The target is a YezG family immunity protein from Gimesia: MIEGIEQFYQEVADSIQDAIPEEWVTARMEGVFYRDSILYLGEYTRKADGVARSFTTNEQGRSAFKGIRELFGNAEQSLWGRAIFELNAEGKFDMKLDYDDCDEDGYAIYDEERESKEIEERHRRLTR

The starting binder is a 112-residue nanobody (VHH): EVQLVESGGGLVQAGGSLRLSCVASGIDISYHNMAWYRQPPGNERDWVATIFGRWINYADSVKGRFTVSRDNAKNTLYLQMNSLEPEDTATYYCWDGHLDIWGQGTLVTVSS

Predicted structure:
């Protein structure tokens, strides 16, 4: 277990709760670490009808998410360029790490086909 | 050895109150997501309440009647149960969501 990671998990979860303006069933926060920028994406499912919505990530959540990746680097673990923190209303969470399409320093490599597909799928979820 | 030990269960009449405790040993639960679940006789284990940092959430069936809290100095999770109903009869379990471990449970019986 990486020392200090539990506090960052708590901070990400707190940030998601703070950022979502209504009751929800599931939530996720994705981070994509490019060499020159970081993309953060928030989504949740509404409790009332199960419809997917986006939320704007806040600074606490972004800082904690970045802190998690820094802990992996400091612990000489393989670095991932993409990850998704998933959380449900019962407090169960998981962090899914994605090492694919990353350079040797762990930064996500832009792949137009992959990125276009992921953008389209997200758009489809959110416009339903 | 990591353990979660529940206590405080018993027999109580409807309308009464009980306070359950869950003492953790072998781990520091200060930053963990902690929850109470319950298993009514002959049924599946149901979620009751969660505390995770500043986040506190309750199942609809217990909102307004139950309060989850913790005392990090004592490494202990609590469930204050008020206005108990016969439907609250169950074995109550403490859960640590970081380690995915459970206590042994404490039985609560609410008589009408």
């Amino acid at each position: 277990m990486i020392e200090g990671i539990e506090q960052f998990y708590q901070e990400v979860a707190d940030s998601i709760q703070d950022a979502i303006p209504e009751e929800w069933v599931t939530a996720r926060m994705e981070g994509v670490f490019y060499r020159d920028s970081i993309l953060y994406l928030g989504e949740y499912t509404r409790k009332a009808d199960g419809v997917a919505r986006s939320f704007t990530t806040n600074e606490q959540g972004r800082s904690a998410f970045k802190g998690i990746r820094e802990l992996f680097g400091n612990a000489e673990q393989s670095l991932w360029g993409r990850a998704i923190f998933e959380l449900n209303a019962e407090g169960k969470f998981d962090m899914k790490l994605d090492y694919d399409d990353c350079d040797e320093d762990g930064y996500a490599i832009y792949d137009e086909e992959r990125e276009s597909k992921e953008i389209e799928e997200r758009h489809r979820r959110l416009t339903r | 050895e990591v353990q979660l030990v529940e206590s405080g269960g018993g027999l109580v009449q409807a309308g009464g109150s009980l306070r359950l405790s869950c003492v953790a040993s072998g781990i520091d639960i200060s930053y963990h997501n902690m929850a109470w679940y319950r298993q009514p006789p002959g049924n599946e284990r149901d979620w009751v309440a969660t505390i995770f940092g500043r986040w506190i959430n309750y199942a609809d069936s217990v909102k307004g009647r139950f309060t989850v809290s913790r005392d990090n100095a004592k490494n202990t999770l609590y469930l204050q149960m008020n206005s108990l109903e016969p439907e609250d009869t169950a074995t109550y379990y403490c859960w640590d969501g970081h380690l995915d471990i459970w206590g042994q449970g404490t039985l609560v019986t609410v008589s009408s």

The site combines a helical face of the target, from E6 to D18, with the strands and turn from L87 to F93. Target loop residues M1, W24 and K47 lie nearby. Numbering is sequential along each chain and follows no antibody scheme. All structures and effects on binding are computed predictions, not measurements.

## Mutant 1

The first substitution is N to M at position 57, in the binder's CDR2, where the asparagine hydrogen-bonds to the backbone of target A89. It appears highly detrimental to predicted binding, and the starting design remains the incumbent. No reliable pose emerges, plausibly because methionine cannot replace that hydrogen bond.

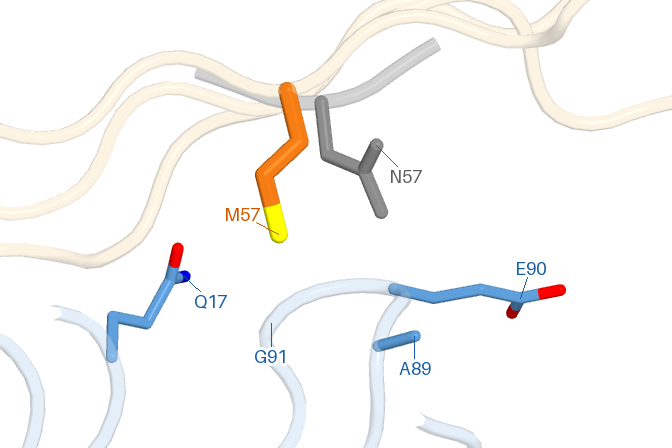
Binder N57 (gray) and its replacement M57 (orange), with target Q17, A89, E90 and G91 (blue). Dashes in these pictures mark polar contacts in a single prediction; some don't hold up in repeat predictions, and the text doesn't count them.

## Mutant 2

This mutant pairs H to Y at position 32 with F to L at position 52. Binder H32 grazes target E6, while F52 rests against target Q10, A13, L87 and F93. With both in place, predicted binding falls sharply. The binder has no dependable placement. Losing the central aromatic ring is a likely cause, although neither substitution is tested alone.

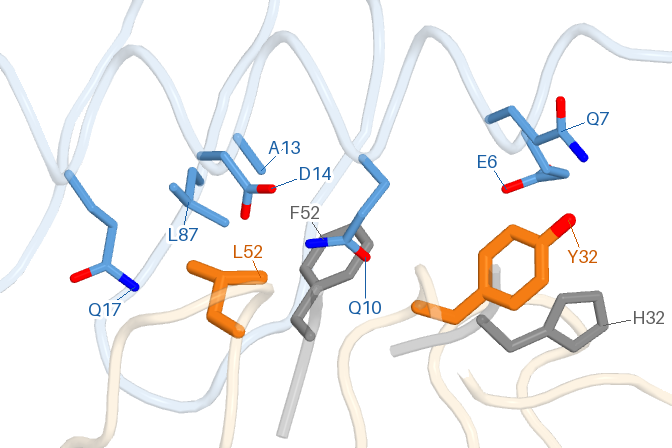
F to L at position 52 and H to Y at 32, with target E6, Q10, A13 and L87.

## Mutant 3

W to L at position 55 accompanies H to T at position 98. The tryptophan hydrogen-bonds to target Q17 and contacts Q17, W24, L87, A89 and G91; the CDR3 histidine contacts target E6 and F93. Modelled binding under these substitutions is greatly improved, and the mutant becomes the incumbent.

Binder L55 keeps target W24 and L87, T98 meets target M1, and Y31 gains target Q10. Leucine may fit the hydrophobic patch more comfortably despite touching less of the target, but its contribution cannot be separated from the threonine's.

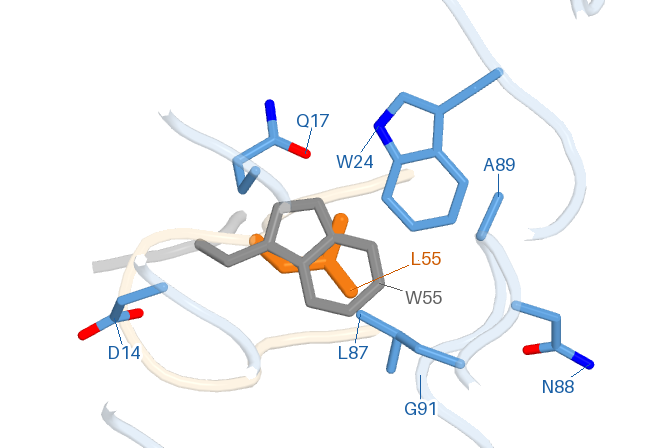
W to L at position 55, with target Q17, W24, L87, A89 and G91.

## Mutant 4

The substitutions are Y to S at position 31 and W to Y at position 95. Binder Y31, in CDR1, lies along target E6, Q7 and Q10, and W95 lies against target K92. The pair appears strongly detrimental to predicted binding. The serine loses target Q10, and the new tyrosine makes no stable contact. Binder D60 loses its salt bridge to target K47, while R54 gains a backbone hydrogen bond to target Q17. The smaller side chains probably cover the site less well.

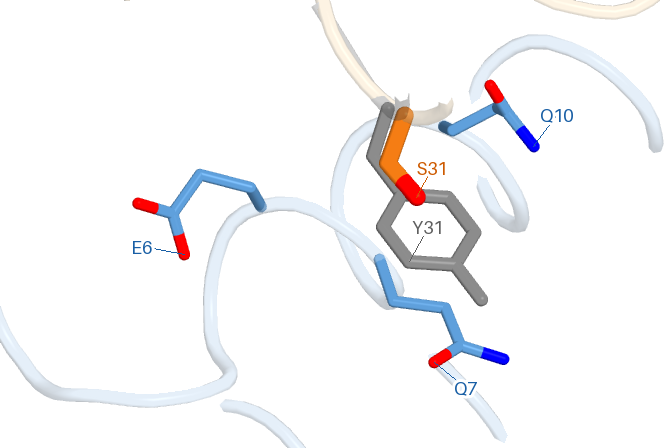
Y to S at position 31, with target E6, Q7 and Q10.

## Mutant 5

Y to R at position 31 joins R to Q at position 54. The tyrosine covers target E6, Q7 and Q10. The arginine forms salt bridges with target D14 and D18, a backbone hydrogen bond with D14 and a hydrogen bond with Q60. With these substitutions in place, computed binding falls steeply. No pose can be trusted; removing a positive charge beside two aspartates and losing the tyrosine ring may both contribute.

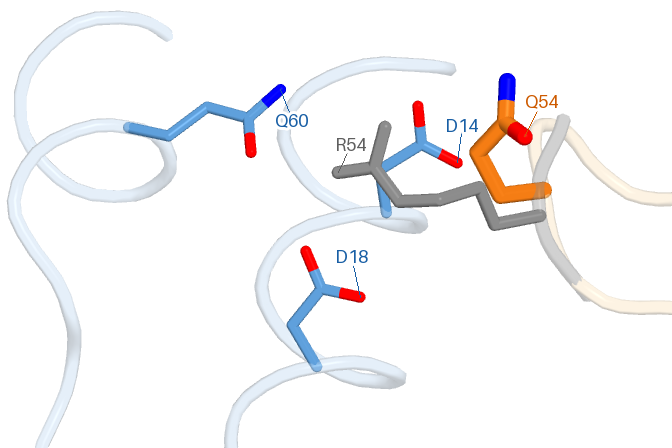
R to Q at position 54, overlaid on the incumbent's pose with target D14, D18 and Q60.

## Mutant 6

This mutant carries D to N at position 28, I to F at 29, S to E at 30 and R to K at 54. Of the CDR1 trio, only S30 reaches the target, brushing Q10, while the arginine engages target D14, D18 and Q60. Predicted binding under this set is improved, and all four carry forward.

The trio remains peripheral. Binder K54 keeps the backbone hydrogen bond to target D14 and lies against both aspartates, with a salt bridge only to D18. Lysine thus seems compatible with this acidic patch, but the contacts do not explain the gain.

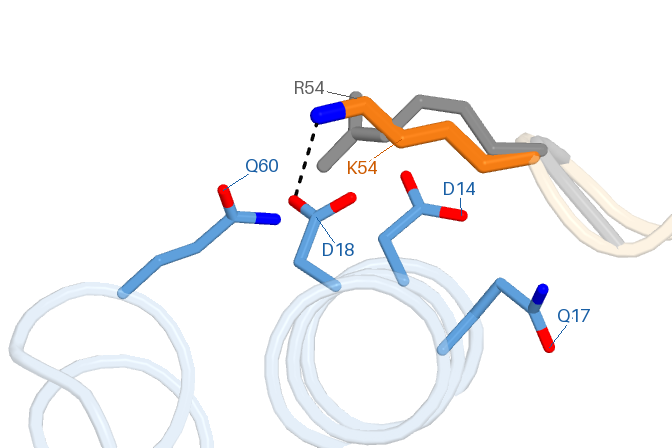
R to K at position 54, with target D14, Q17, D18 and Q60.

## Mutant 7

L to F at position 55 comes with N to I at position 57. In the incumbent, the leucine contacts target L87 and the asparagine bonds to the target A89 backbone. The combination appears severely detrimental to modelled binding. The pose is unresolved. Isoleucine, like methionine, lacks the hydrogen-bonding amide, which makes position 57 a plausible cause.

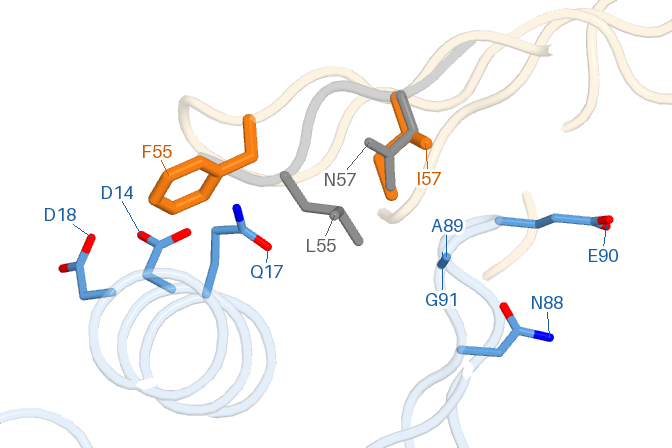
L to F at position 55 and N to I at 57, on the incumbent's pose with target Q17, A89 and E90.

## Mutant 8

Y to D at position 31 and L to I at position 55 replace the ring on target E6, Q7 and Q10 and the leucine on target L87. With both in place, predicted binding drops markedly. The binder adopts a different pose, in which both new residues only skim target D36. Repulsion between the new aspartate and target E6 may disfavor the original arrangement.

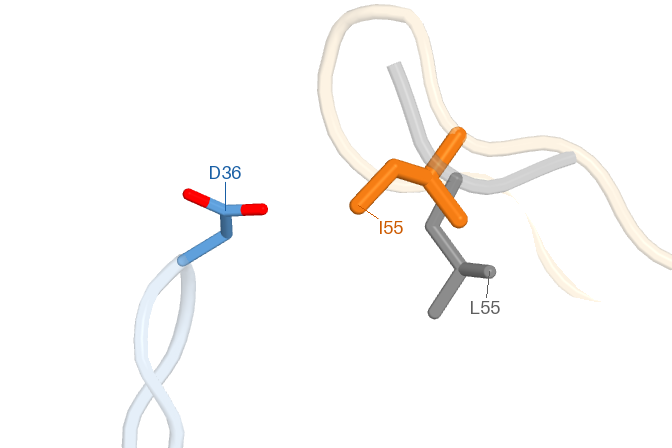
L to I at position 55, with target D36 and the incumbent overlaid on the mutant's pose.

## Mutant 9

The substitutions are Y to A at position 31, F to P at 52, G to S at 53 and T to A at 98. Both aromatic residues rest on the target helix, and F52 also reaches target L87 and F93; the glycine and threonine make only light contact. Computed binding under this set is heavily impaired. No credible pose forms, probably because two rings are lost and proline may distort CDR2.

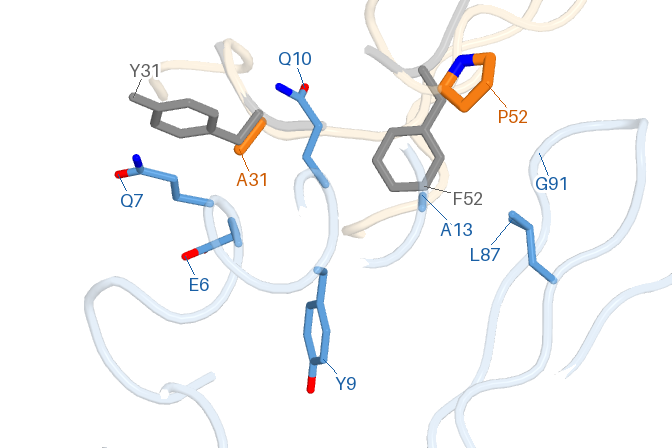
F to P at position 52 and Y to A at 31, on the incumbent's pose with target E6, Q10, A13 and L87.

## Mutant 10

G to N at position 53 is paired with L to Q at position 55. The glycine grazes target Q10 and D14, and the leucine contacts target L87. The pair appears highly detrimental to predicted binding. Placement is uncertain; asparagine may crowd the helix, and polar glutamine may suit the hydrophobic patch poorly.

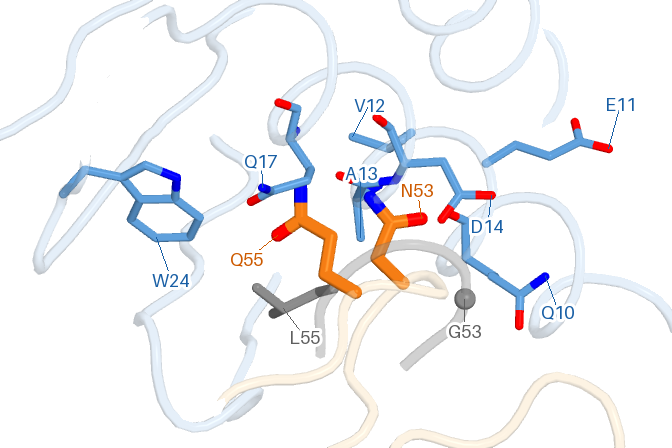
L to Q at position 55 and G to N at 53, on the incumbent's pose with target Q10, D14, Q17 and W24.

## Mutant 11

N to S at position 33 alters a CDR1 residue that hydrogen-bonds to the target G91 backbone and contacts target F93. With serine in place, predicted binding rises, giving a new incumbent. Both interactions persist, while binder W95 gains target G91 and T98 settles against target F93. The shorter side chain may let CDR3 approach more closely without sacrificing the hydrogen bond.

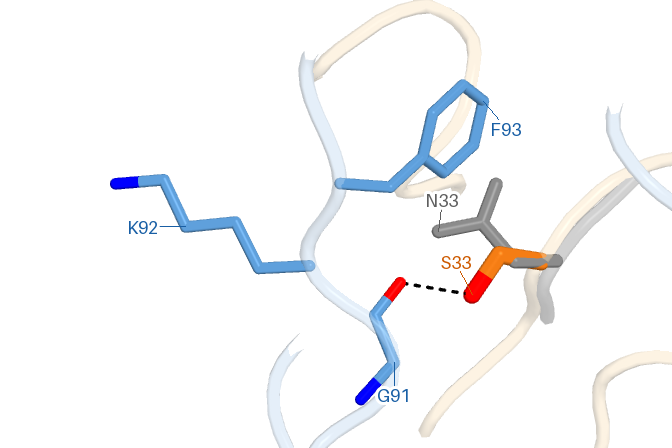
N to S at position 33, with target G91, K92 and F93.

## Mutant 12

N to D at position 57 accompanies L to F at position 99. The asparagine bonds to the target A89 backbone, and the CDR3 leucine just reaches target M1. Modelled binding under these substitutions is impaired. Binder F99 now rests on M1, but D57 loses the hydrogen bond and L55 shifts from target L87 to A89. Aspartate's lack of a side-chain hydrogen-bond donor may outweigh the added packing.

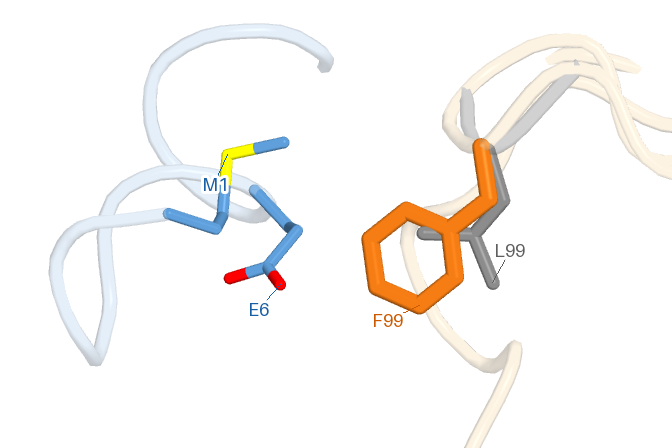
L to F at position 99, with target M1 and E6.

## Mutant 13

This mutant has S to E at position 33, T to V at 50, L to S at 55 and L to A at 99. Binder S33 and T50 bond to the backbones of target G91 and E90, respectively; L55 contacts target W24 and L87, and L99 brushes target M1. The set appears strongly detrimental to predicted binding. No reliable pose results, perhaps because hydrogen bonds to the turn and hydrophobic packing are disrupted together.

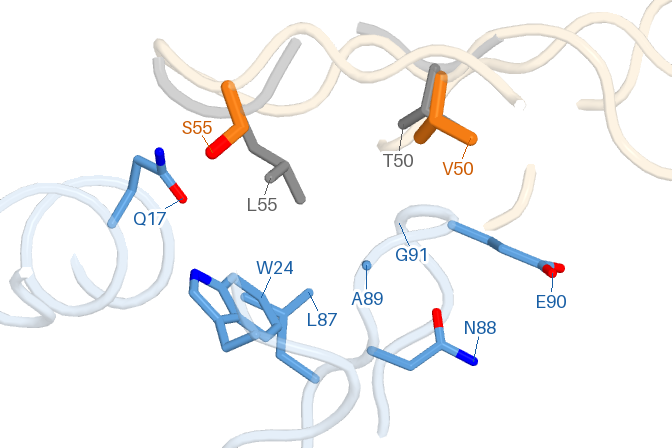
L to S at position 55 and T to V at 50, on the incumbent's pose with target W24, L87 and E90.

## Mutant 14

G to R at position 53 joins T to L at position 98. The glycine lightly touches target Q10 and D14, and the threonine lies against target M1 and F93. With both in place, computed binding falls sharply. The complex is poorly defined, suggesting that one or both positions lack room for the larger residue.

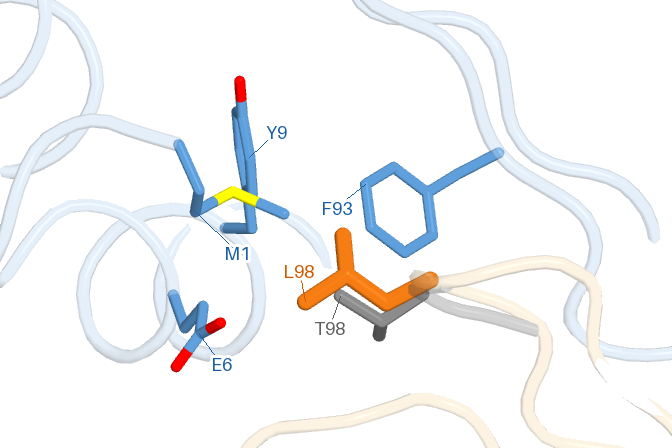
T to L at position 98, on the incumbent's pose with target M1, E6, Y9 and F93.

## Mutant 15

Y to E at position 31 comes with T to Y at position 50. Binder Y31 covers target E6, Q7 and Q10, while T50 contacts target E90 and bonds to its backbone. Predicted binding under this pair is severely impaired. No dependable pose emerges. Glutamate may repel target E6, and the bulky new tyrosine may collide with the turn.

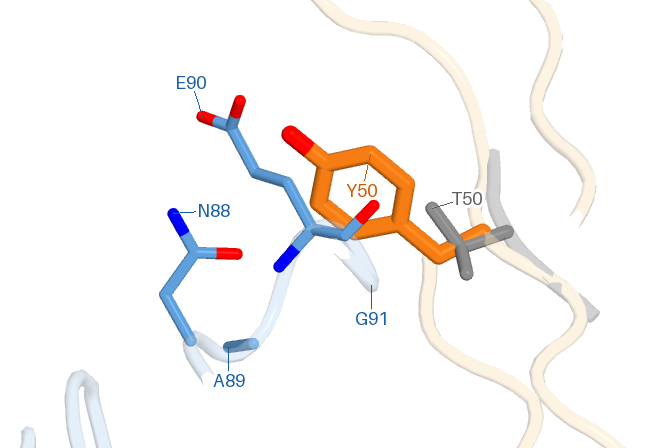
T to Y at position 50, on the incumbent's pose with target N88, A89, E90 and G91.

## Mutant 16

The substitutions are Y to V at position 31, S to G at 33, T to N at 50 and L to I at 55. The old residues hold, in order, the target's helix, G91 and F93, E90, and W24 and L87. The set appears highly detrimental to modelled binding. The binder moves: V31 and G33 skim the region around target S37, N50 meets target Y110, and I55 meets target Y34. Weakening several anchors at once probably releases the original pose.

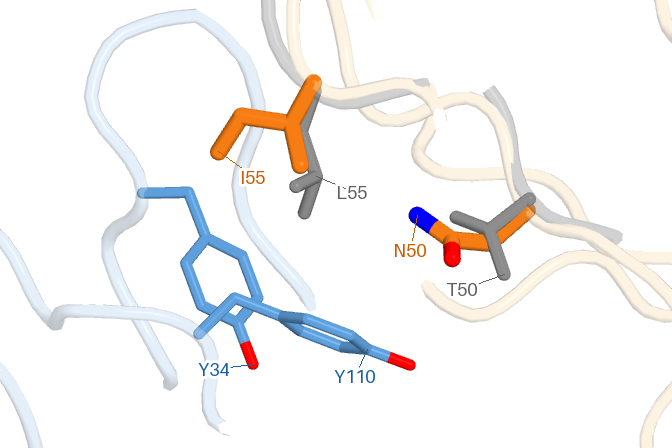
L to I at position 55 and T to N at 50, with target Y34 and Y110 and the incumbent overlaid on the mutant's pose.

## Mutant 17

This mutant combines N to S at position 28, E to S at 30, L to F at 55 and T to S at 98. The first two positions are peripheral; binder L55 contacts target W24 and L87, and T98 contacts target M1 and F93. With these substitutions in place, predicted binding falls.

Binder F55 touches target Q17, W24 and A89 but not L87, S98 loses target M1, and K54 no longer lies against target D18. These losses may explain the decline. Because phenylalanine permits a pose here, I57 is the likelier cause in mutant 7.

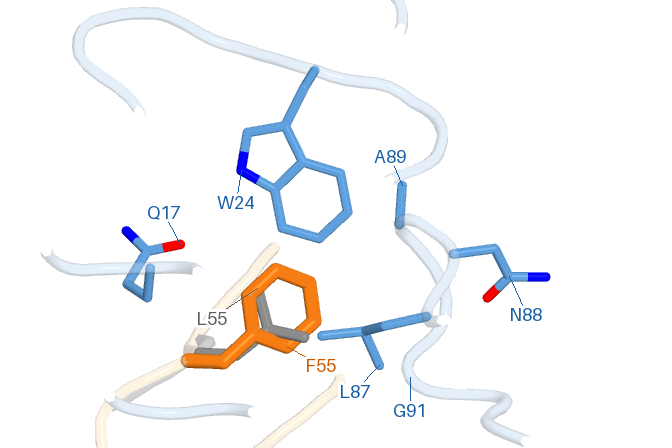
L to F at position 55, with target Q17, W24, L87 and A89.

## What the predictions favor

The best design, predicted to bind far better than the start, is: EVQLVESGGGLVQAGGSLRLSCVASGINFEYHSMAWYRQPPGNERDWVATIFGKLINYADSVKGRFTVSRDNAKNTLYLQMNSLEPEDTATYYCWDGTLDIWGQGTLVTVSS

It carries L55 and T98 from mutant 3, N28, F29, E30 and K54 from mutant 6, and S33 from mutant 11. Its interface is modelled with confidence.

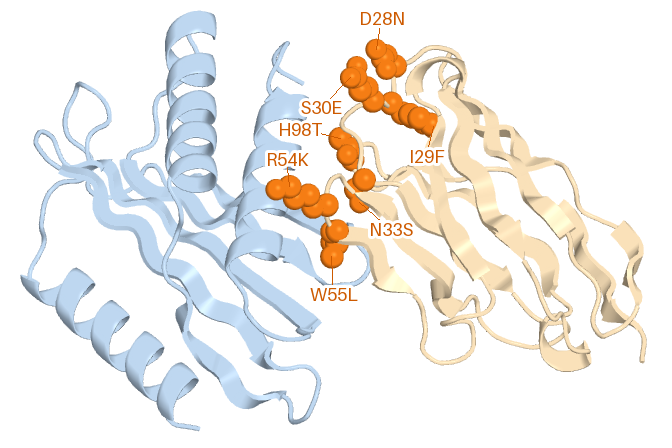
The final complex, with the target pale blue, the binder pale orange and side chains that differ from the start as orange spheres.

At the target's A89 to G91 turn, the predictions favor compact polar residues that hydrogen-bond to the backbone: binder S33, T50 and N57. Only positions 33 and 57 are tested alone, so preferences elsewhere are less certain. The untested framework residues Y37 and W47 engage target E90, and D60 pairs with target K47.

Around this polar core, the predictions favor aromatic side chains: binder Y31 on the helix, F52 between helix and strands, and W95 on target G91 and K92. They also favor leucine at 55 against target W24 and L87, a positive residue at 54 beside target D14 and D18, glycine at 53, and threonine at 98 against target M1 and F93.

They disfavor designs that shrink those aromatic residues, put a charge at 31, add bulk at 50 or 53, make 55 polar, or replace the amide at 57 with a hydrophobic or acidic group.